Nanobody design against the tRNA-binding domain of phenylalanine-tRNA ligase

The target was the tRNA-binding domain of the phenylalanine-tRNA ligase beta subunit from Parasynechococcus marenigrum. The site spanned several strands, their neighboring loops and a short stretch of helix, and the binder was a nanobody of 115 residues.

Target sequence: SARAKGVVVGFVKDREKHPNADKLSVCQVDIGSEESIQIVCGAKNVRAGLHVPVAMVGAELPAVNLTIKSGELRGVSSNGMICSLSELGLATESDGIAELDALTDELPALGAPVA

Starting nanobody: QLQLVESGGGLVQAGGSMRLSCAASRNVRVYTVGWHRQAPGKQRELVAKIKYSRTEYADSVKGRFTISRDNTKNTVYLQMNSLKVEDTAVYYCAATLESYAPDYWGQGTQVTVSS

Backbone model:
């Protein structure tokens, strides 16, 4: 089966409640570039301080049949996806986004490939 | 894009049973798939949802409705027993990924419960 492509290590620098949707968060995510990318995320466990897998725009996620695009969600732009293990095809089941901090003692550099 | 098509609605007498089907165009194993309903003049409400083997129901339908999934057919079912006139509504299937905010919705199927 096809592997996920375009997924890198990111760090959630900031998380705020989405202004127009109670269950969404607006996150500022550092992937090792000069500027953070803004990502809208629906996971209950997303919070500042996490290292997470980030599917960049153009990433291909065969486990869920998605190619990640820039978009606007309830009036707020989103330029990536913070992923769970099951969405990456790395687990049969998972809850919430993958917290890389809990999965490894040796985190790769920001922007390094995850899968 | 993921497409959802509901079927199985129609007219049924109070106390009767009916099964709704939600056929997905692709595997939805990782998605949360839910049934929602909207009665005339009311807001759309969640009826039941399923992710993996976990299910959740609105209080008004607990014990009467059962949500289930057949991943080999990419289909989610809602078995509705002991139907009441107040269950009359358009029933919609929806699928979401917790981490990726866009939702996918079917066009709905009418359920009418007569006394």
């Amino acid at each position: 089966s096809a592997r996920a492509k375009g997924v890198v290590v990111g760090f959630v620098k900031d998380r705020e409640k989405h202004p127009n949707a109670d269950k969404l968060s607006v996150c500022q995510v550092d992937i090792g570039s000069e500027e953070s990318i803004q990502i809208v995320c629906g996971a209950k466990n997303v919070r500042a301080g996490l290292h997470v897998p980030v599917a960049m725009v153009g990433a291909e996620l065969p486990a869920v049949n998605l190619t990640i695009k820039s978009g606007e969600l309830r009036g707020v732009s989103s330029n990536g996806m913070i992923c769970s293990l099951s969405e990456l095809g790395l687990a049969t089941e998972s809850d919430g986004i993958a917290e890389l901090d809990a999965l490894t003692d040796e985190l790769p550099a920001l922007g390094a490939p995850v899968a | 894009q993921l497409q959802l098509v509901e079927s199985g609605g129609g007219l049924v007498q109070a106390g009767g049973s009916m099964r709704l089907s939600c056929a997905a165009s692709r595997n939805v194993r990782v998605y949360t798939v839910g049934w929602h309903r909207q009665a005339p003049g009311k807001q759309r409400e969640l009826v039941a949802k399923i992710k993996y083997s976990r299910t959740e129901y609105a209080d008004s339908v607990k014990g009467r409705f059962t949500i289930s999934r057949d991943n080999t057919k990419n289909t989610v079912y809602l078995q509705m027993n002991s139907l009441k006139v107040e269950d009359t509504a358009v029933y919609y299937c929806a699928a979401t990924l917790e981490s990726y905010a866009p939702d996918y919705w079917g066009q709905g199927t009418q359920v009418t419960v007569s006394s």

On the target, the site combined hydrophobic residues, including L24, V64, L66, I68, L73 and M81, with the acidic E87, E93 and D95. The nanobody faced it with its three binding loops, CDR1, CDR2 and CDR3. Numbering runs sequentially along each chain, without an antibody scheme. Nothing here was measured; every structure and every effect on binding is a prediction. Each variant was made from, and compared with, the best design up to that point, called the current lead.

The first mutation was E98D in CDR3. The glutamate lay against target A43, made main-chain hydrogen bonds with G42 and A43, and bonded to the backbone of G96. The predicted effect was neutral, and the starting design stayed. Aspartate kept only the main-chain bonds, which suggested that the extra reach of glutamate added little.

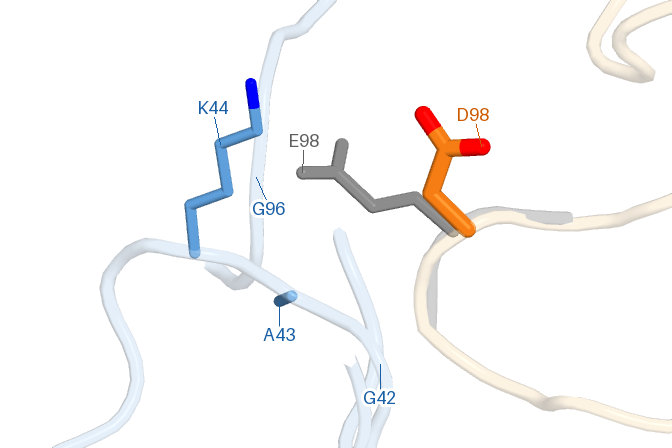
E98D near target G42, A43 and G96, with the old side chain in gray, the new one in orange and target residues in blue. Dashes in these pictures mark polar contacts in a single prediction; the text follows the consensus of the predictions, so the two can differ.

The next variant combined R29K in CDR1 with S99G in CDR3. R29 had hydrogen-bonded to the backbone of target T92, and S99 to target E87 and the backbone of I82. The calculation strongly disfavored the pair. No reliable binding geometry emerged. Lost hydrogen bonds or a floppier loop could have been responsible, but neither mutation was tested alone.

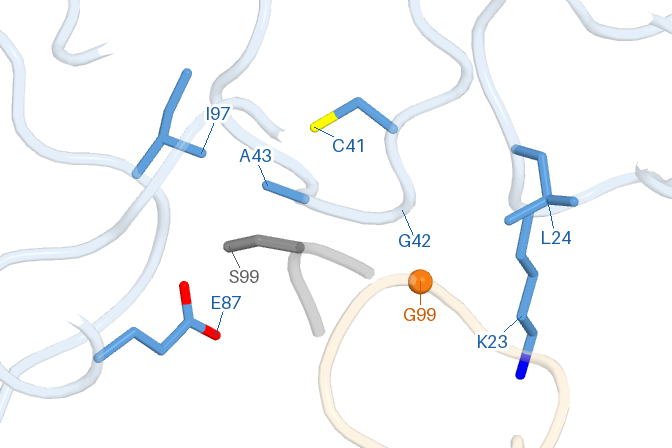
S99G near target C41, G42 and E87, with the variant laid onto the earlier design's pose.

In CDR2, R54S replaced an arginine that formed a salt bridge with target D95. Predicted binding was essentially unchanged, and the arginine was retained. Serine found no lasting partner, and binder E98 now sat near the like-charged D95. The salt bridge therefore seemed dispensable in this setting.

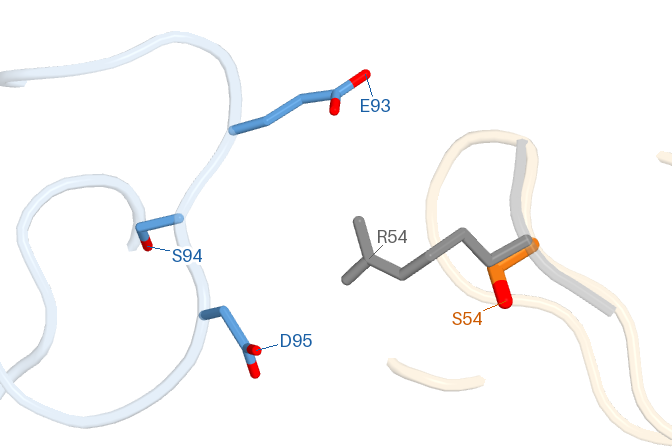
R54S beside target E93, S94 and D95.

P102F changed a CDR3 proline that only grazed target L73. This mutation was predicted to improve binding, and the variant became the current lead. The phenylalanine rested against L73, probably burying hydrophobic surface that the small proline ring could hardly reach.

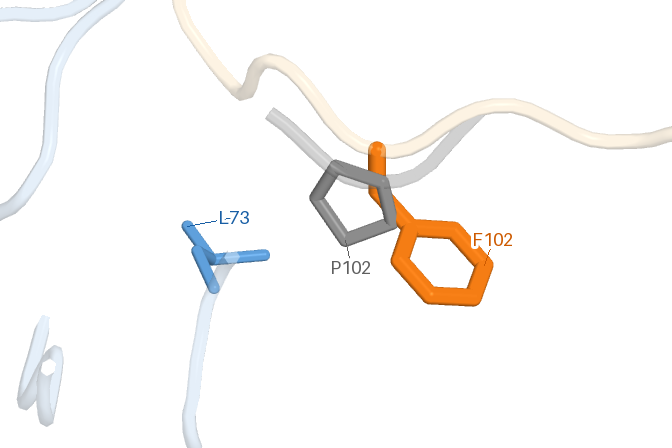
P102F beside target L73.

V30L lengthened a CDR1 side chain that sat against target V64, S86 and E87. The calculation showed no real preference, so valine stayed. Leucine kept V64 and S86 but exchanged E87 for A63, apparently an even trade.

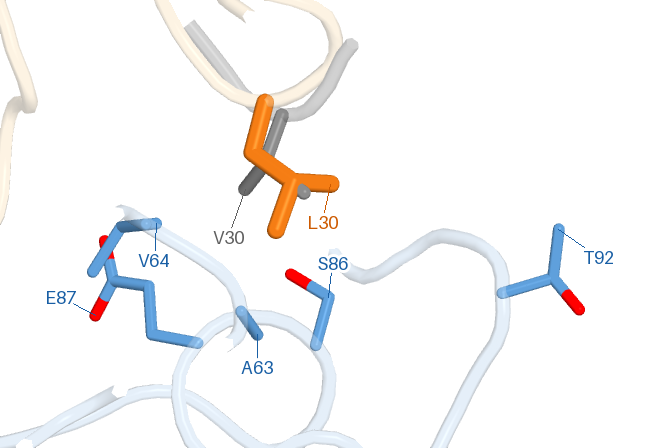
V30L among target A63, V64, S86 and E87.

At the same position, V30K put a lysine in place of the valine touching target V64, S86 and E87. It was expected to hurt badly, and the nanobody could no longer be placed with confidence. Since leucine had been tolerated, a likely cause was the cost of partly burying a charge beside V64, even with an acid nearby.

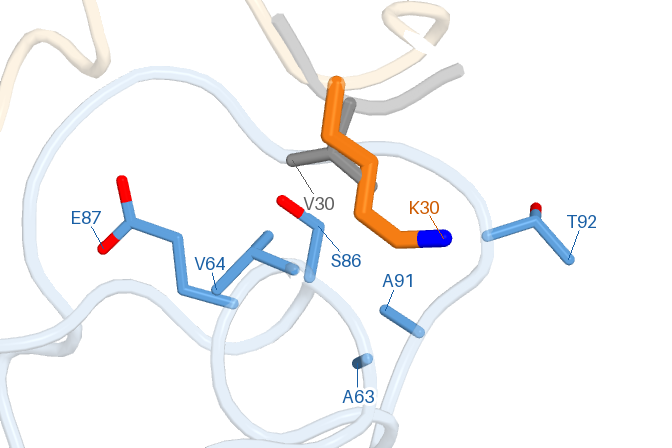
V30K with target V64, S86, E87 and T92.

E98M and D103E were made together in CDR3. In the current lead, E98 leaned on target A43, while D103 had no consistent contact. The predicted effect was strongly negative. The model gave no dependable arrangement of the complex, so contacts could not explain the result or divide the blame.

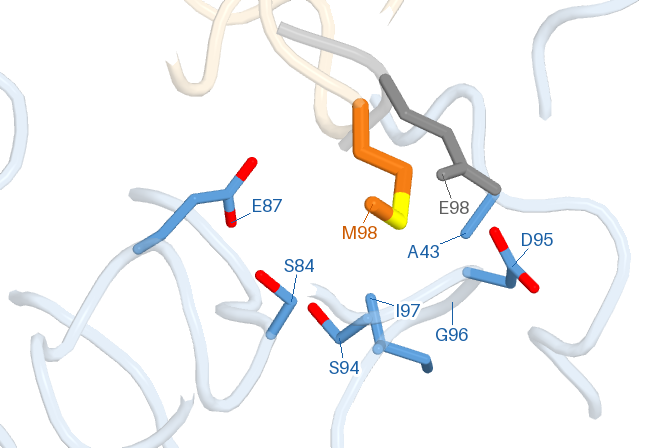
E98M with target A43, E87, D95 and G96.

Another pair joined K51E in CDR2 to D103I. The lysine just brushed target S94, and the aspartate made no stable contact. This variant was predicted to impair binding. Neither new residue engaged the target, but binder Y52 lost its hydrogen bond to the S94 backbone, R54 lost its salt bridge to target D95, and binder E98 came close to that same acid. Reversing a charge beside an acidic loop may have unsettled the region, although D103I could also have contributed.

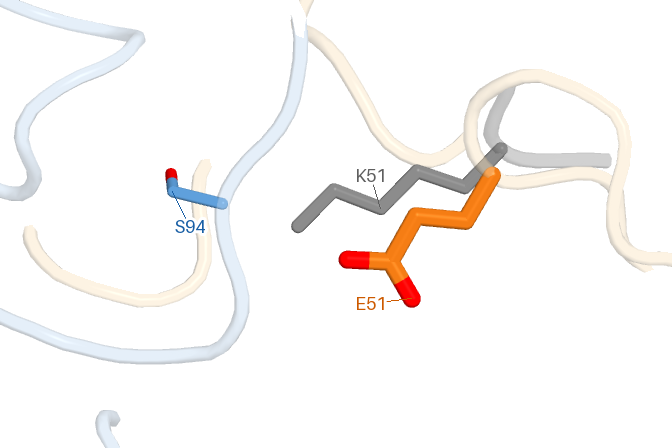
K51E beside target S94.

Y52V removed a CDR2 tyrosine that lay along target E93 and hydrogen-bonded to S86 and the backbone of S94. It was heavily disfavored by the calculation, which yielded no trustworthy pose. A short, branched valine presumably could supply neither the broad face of the ring nor its hydroxyl.

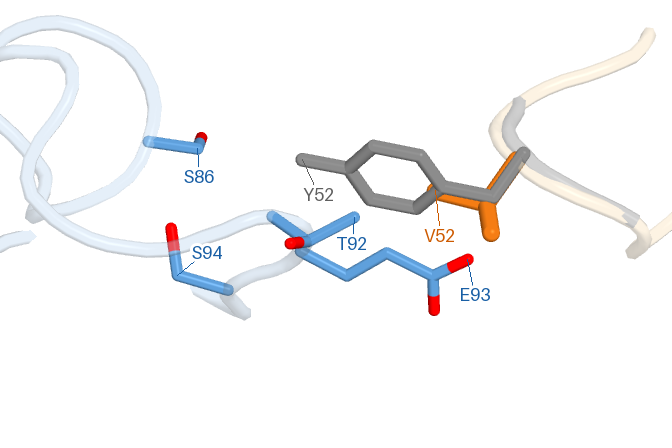
Y52V near target S86, E93 and S94, with the variant superimposed on the earlier design's pose.

Back in CDR3, A101V enlarged an alanine that touched target L24. The mutation was expected to hurt. Valine met target V40 and L73 but gave up L24, so its branched shape may have fitted this hydrophobic patch awkwardly.

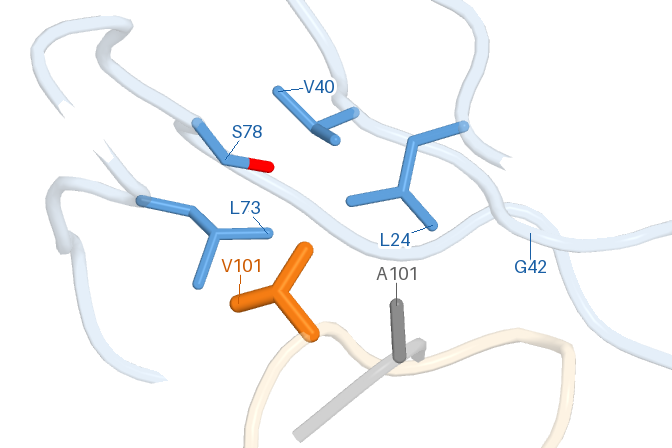
A101V among target L24, V40 and L73.

A101P replaced the same alanine, next to target L24, with proline. The predicted effect was large and positive, and this variant, which also carried F102, became the current lead. Proline held on to L24 and added L73. Its neighbors gained as well: S99 reached target M81, Y100 hydrogen-bonded to the backbone of target K69, and F102 met target G71. Proline and valine are similar in size, so the difference plausibly came from proline restraining the backbone in a shape that suited the site.

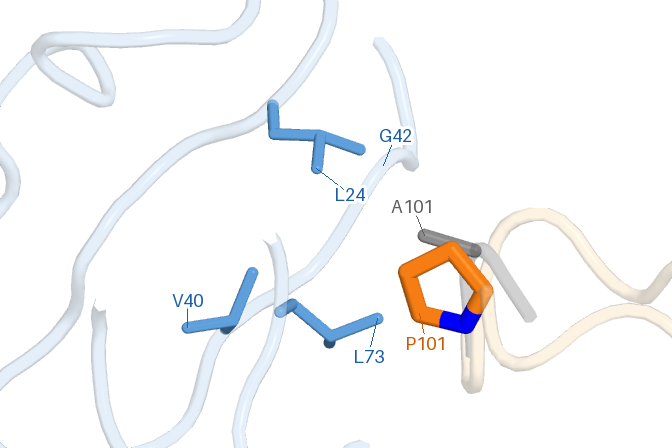
A101P among target L24, V40 and L73.

Y52S put a small hydroxyl-bearing residue in place of the tyrosine that contacted target S86, E93 and S94. The calculation disfavored it. Serine only skimmed E93, and the R54 salt bridge and the contact of S99 with target M81 disappeared. Binder Q1 picked up contacts with target N65, L66 and T67, without making up the loss. A hydroxyl seemed of little use without the ring to carry it to the target.

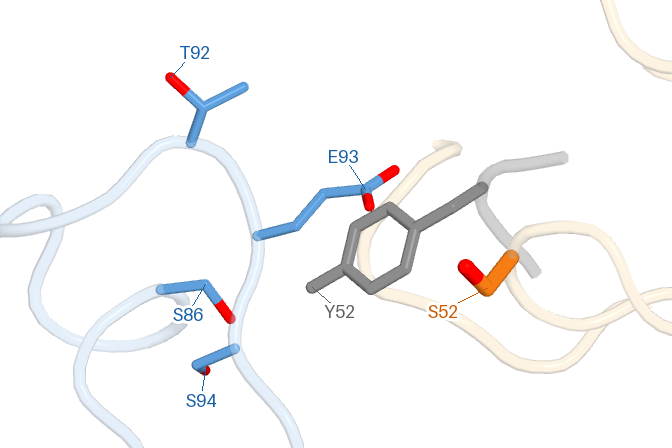
Y52S with target S86, E93 and S94.

V30L was then combined with D103P. The valine lay against target V64 and S86, and the aspartate still had no regular partner. Together the mutations were expected to help, and both entered the current lead. Leucine added target A63, while P103 made no lasting contact. Binder F102 gained target S78, although S99 lost target M81 and binder K49 approached the like-charged target K23. The earlier neutral result for V30L hinted that proline helped by shaping CDR3, but that test preceded A101P, so the credit remained uncertain.

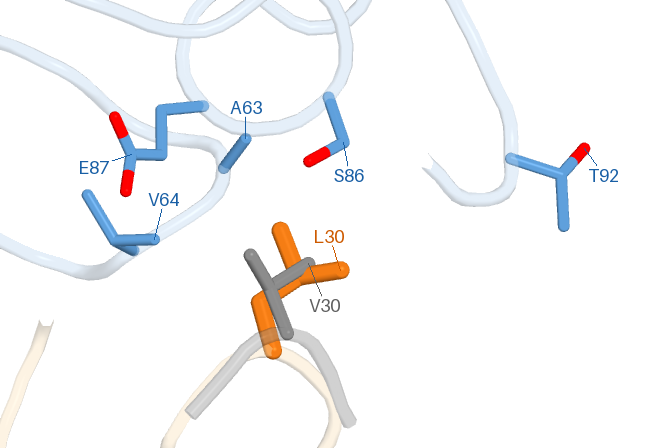
V30L with target A63, V64 and S86.

E98I replaced a glutamate whose contact was now a main-chain hydrogen bond with target G42. It was predicted to impair binding. Isoleucine preserved that bond and pressed against G42, and binder S99 regained target M81, so the contacts did not explain the decline. Taken with the tolerated aspartate and the disfavored pair containing methionine, it suggested a preference for an acidic or polar residue here.

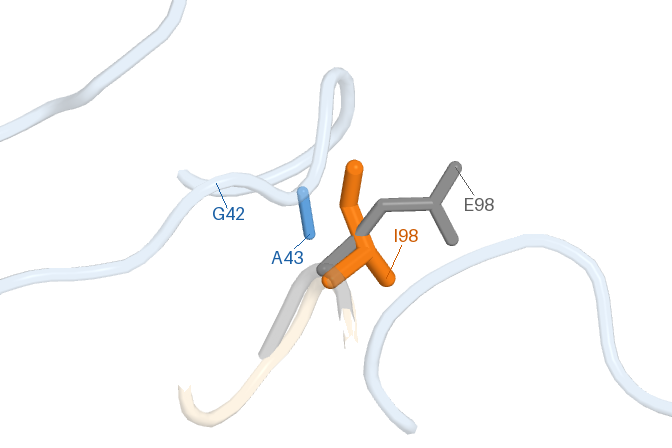
E98I beside target G42 and A43.

L30W introduced a large aromatic ring where leucine nestled among target A63, V64 and S86. The predicted effect was sharply negative. Tryptophan kept A63 and V64 and bonded to the backbone of T92, but left S86. Binder R29 lost its own bond to T92, and Y52 its bond to target S94, while S99 gained contacts with target M81 and I82. The ring was probably too bulky to fit without displacing its neighbors.

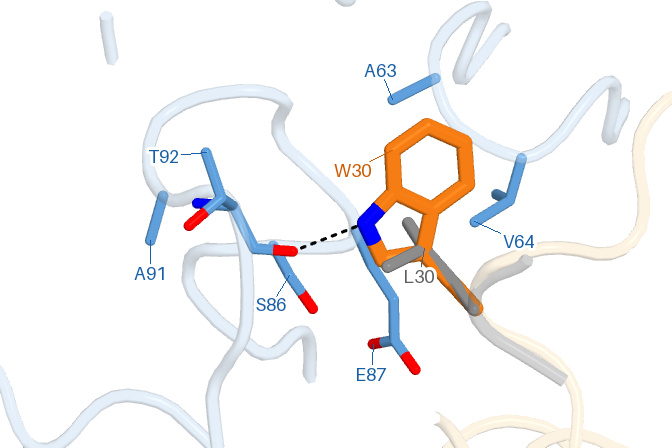
L30W with target A63, V64, S86 and T92.

Y52N and S99I altered two loops at once. Y52 had contacted target E93 and the S94 backbone, and S99 had hydrogen-bonded to target E87. The combination was expected to hurt severely. Asparagine scarcely reached E93. Isoleucine settled against target A43, G96 and I97 and took over the main-chain bond to G42 from binder E98, while L30 lost target A63 and R54 its salt bridge. The new hydrophobic contacts apparently could not offset these losses, though the share of each mutation was unknown.

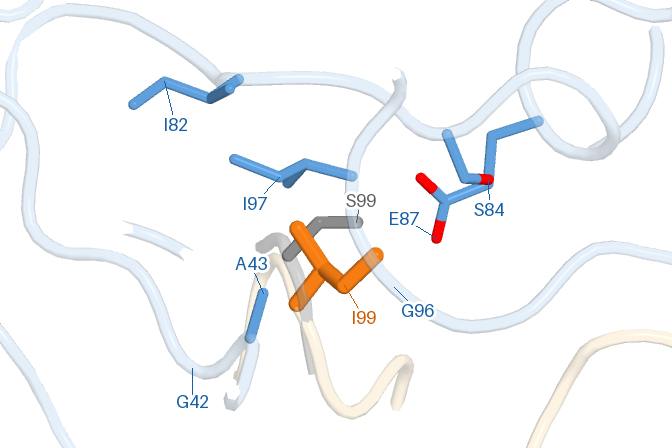
S99I among target G42, A43, E87, G96 and I97.

Y31M in CDR1 was paired with Y52K. Y31 had rested on target V64 and bonded to its backbone, and Y52 had engaged target E93 and S94. This variant was predicted to impair binding greatly. Lysine formed a salt bridge with E93, but methionine made no persistent contact, and again L30 lost target A63 and R54 lost target D95. A new charge pair seemed a poor exchange for the two tyrosines, whose separate roles this variant could not resolve.

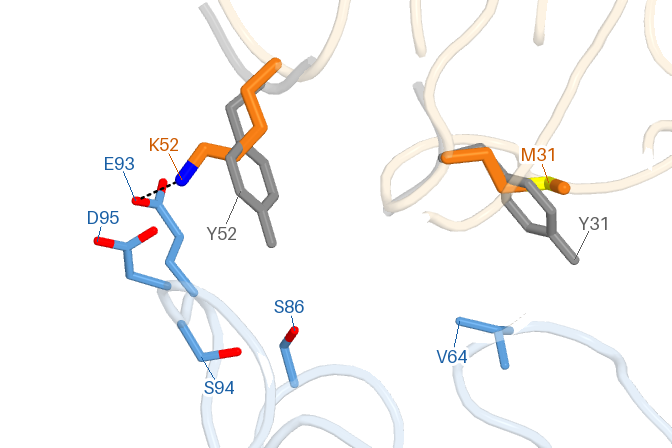
Y52K and Y31M with target V64, E93, S94 and D95.

Y100R changed the CDR3 tyrosine that covered target L66, I68 and M81 and bonded to the backbone of K69. The mutation was disfavored by the calculation. Arginine retained L66 and M81 but lost I68 and the hydrogen bond. Elsewhere, binder E98 gained a main-chain bond with target A43, P101 touched target C41, and K49 moved away from target K23. The aliphatic stem of arginine probably replaced the ring only in part on this hydrophobic surface.

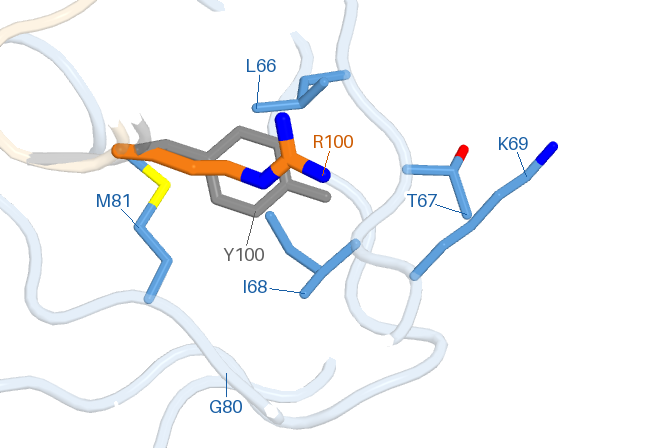
Y100R with target L66, I68, K69 and M81.

P101Y substituted tyrosine for the proline seated among target L24, V40 and L73. The calculation strongly disfavored it. Tyrosine kept only L24, and binder F102 lost target S78, although K49 again drew away from target K23. The likely reasons were excess bulk and the loss of proline's restraint on the loop.

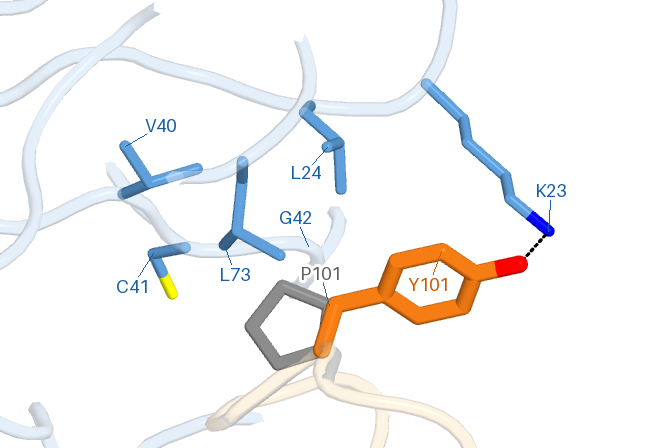
P101Y among target L24, V40 and L73.

The best design overall carried V30L, A101P, P102F and D103P. It was predicted to bind far better than the starting nanobody, and its interface was modelled with confidence.

Final sequence: QLQLVESGGGLVQAGGSMRLSCAASRNVRLYTVGWHRQAPGKQRELVAKIKYSRTEYADSVKGRFTISRDNTKNTVYLQMNSLKVEDTAVYYCAATLESYPFPYWGQGTQVTVSS

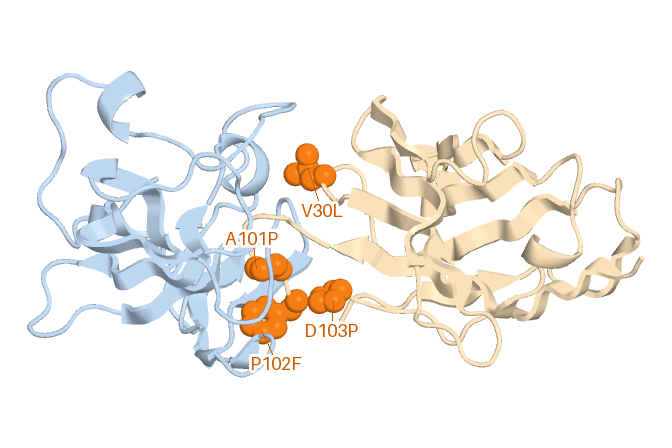
The whole final complex, with the target in pale blue, the binder in pale orange and the side chains that differ from the start as orange spheres.

For this target, the predictions favored a CDR3 that presented well-fitted rings to the hydrophobic surface: tyrosine at 100 over target L66, I68 and M81, proline at 101 against L24, V40 and L73, and phenylalanine at 102 along G71, E72, L73 and S78. Proline at 103 was favored in company with leucine at 30. Position 98 accepted either acid while its backbone paired with target G42, and serine at 99, never varied alone, bonded to target E87. In the other loops, the calculations preferred a medium-sized aliphatic residue at 30, beside target V64, and tyrosine at 52, against target E93 and S94. Binder Y31 also contacted V64 but was changed only in a pair, whereas the R54 salt bridge appeared optional. The predictions argued against lysine or tryptophan at 30, small residues at 52, isoleucine at 98, arginine at 100, and valine or tyrosine at 101.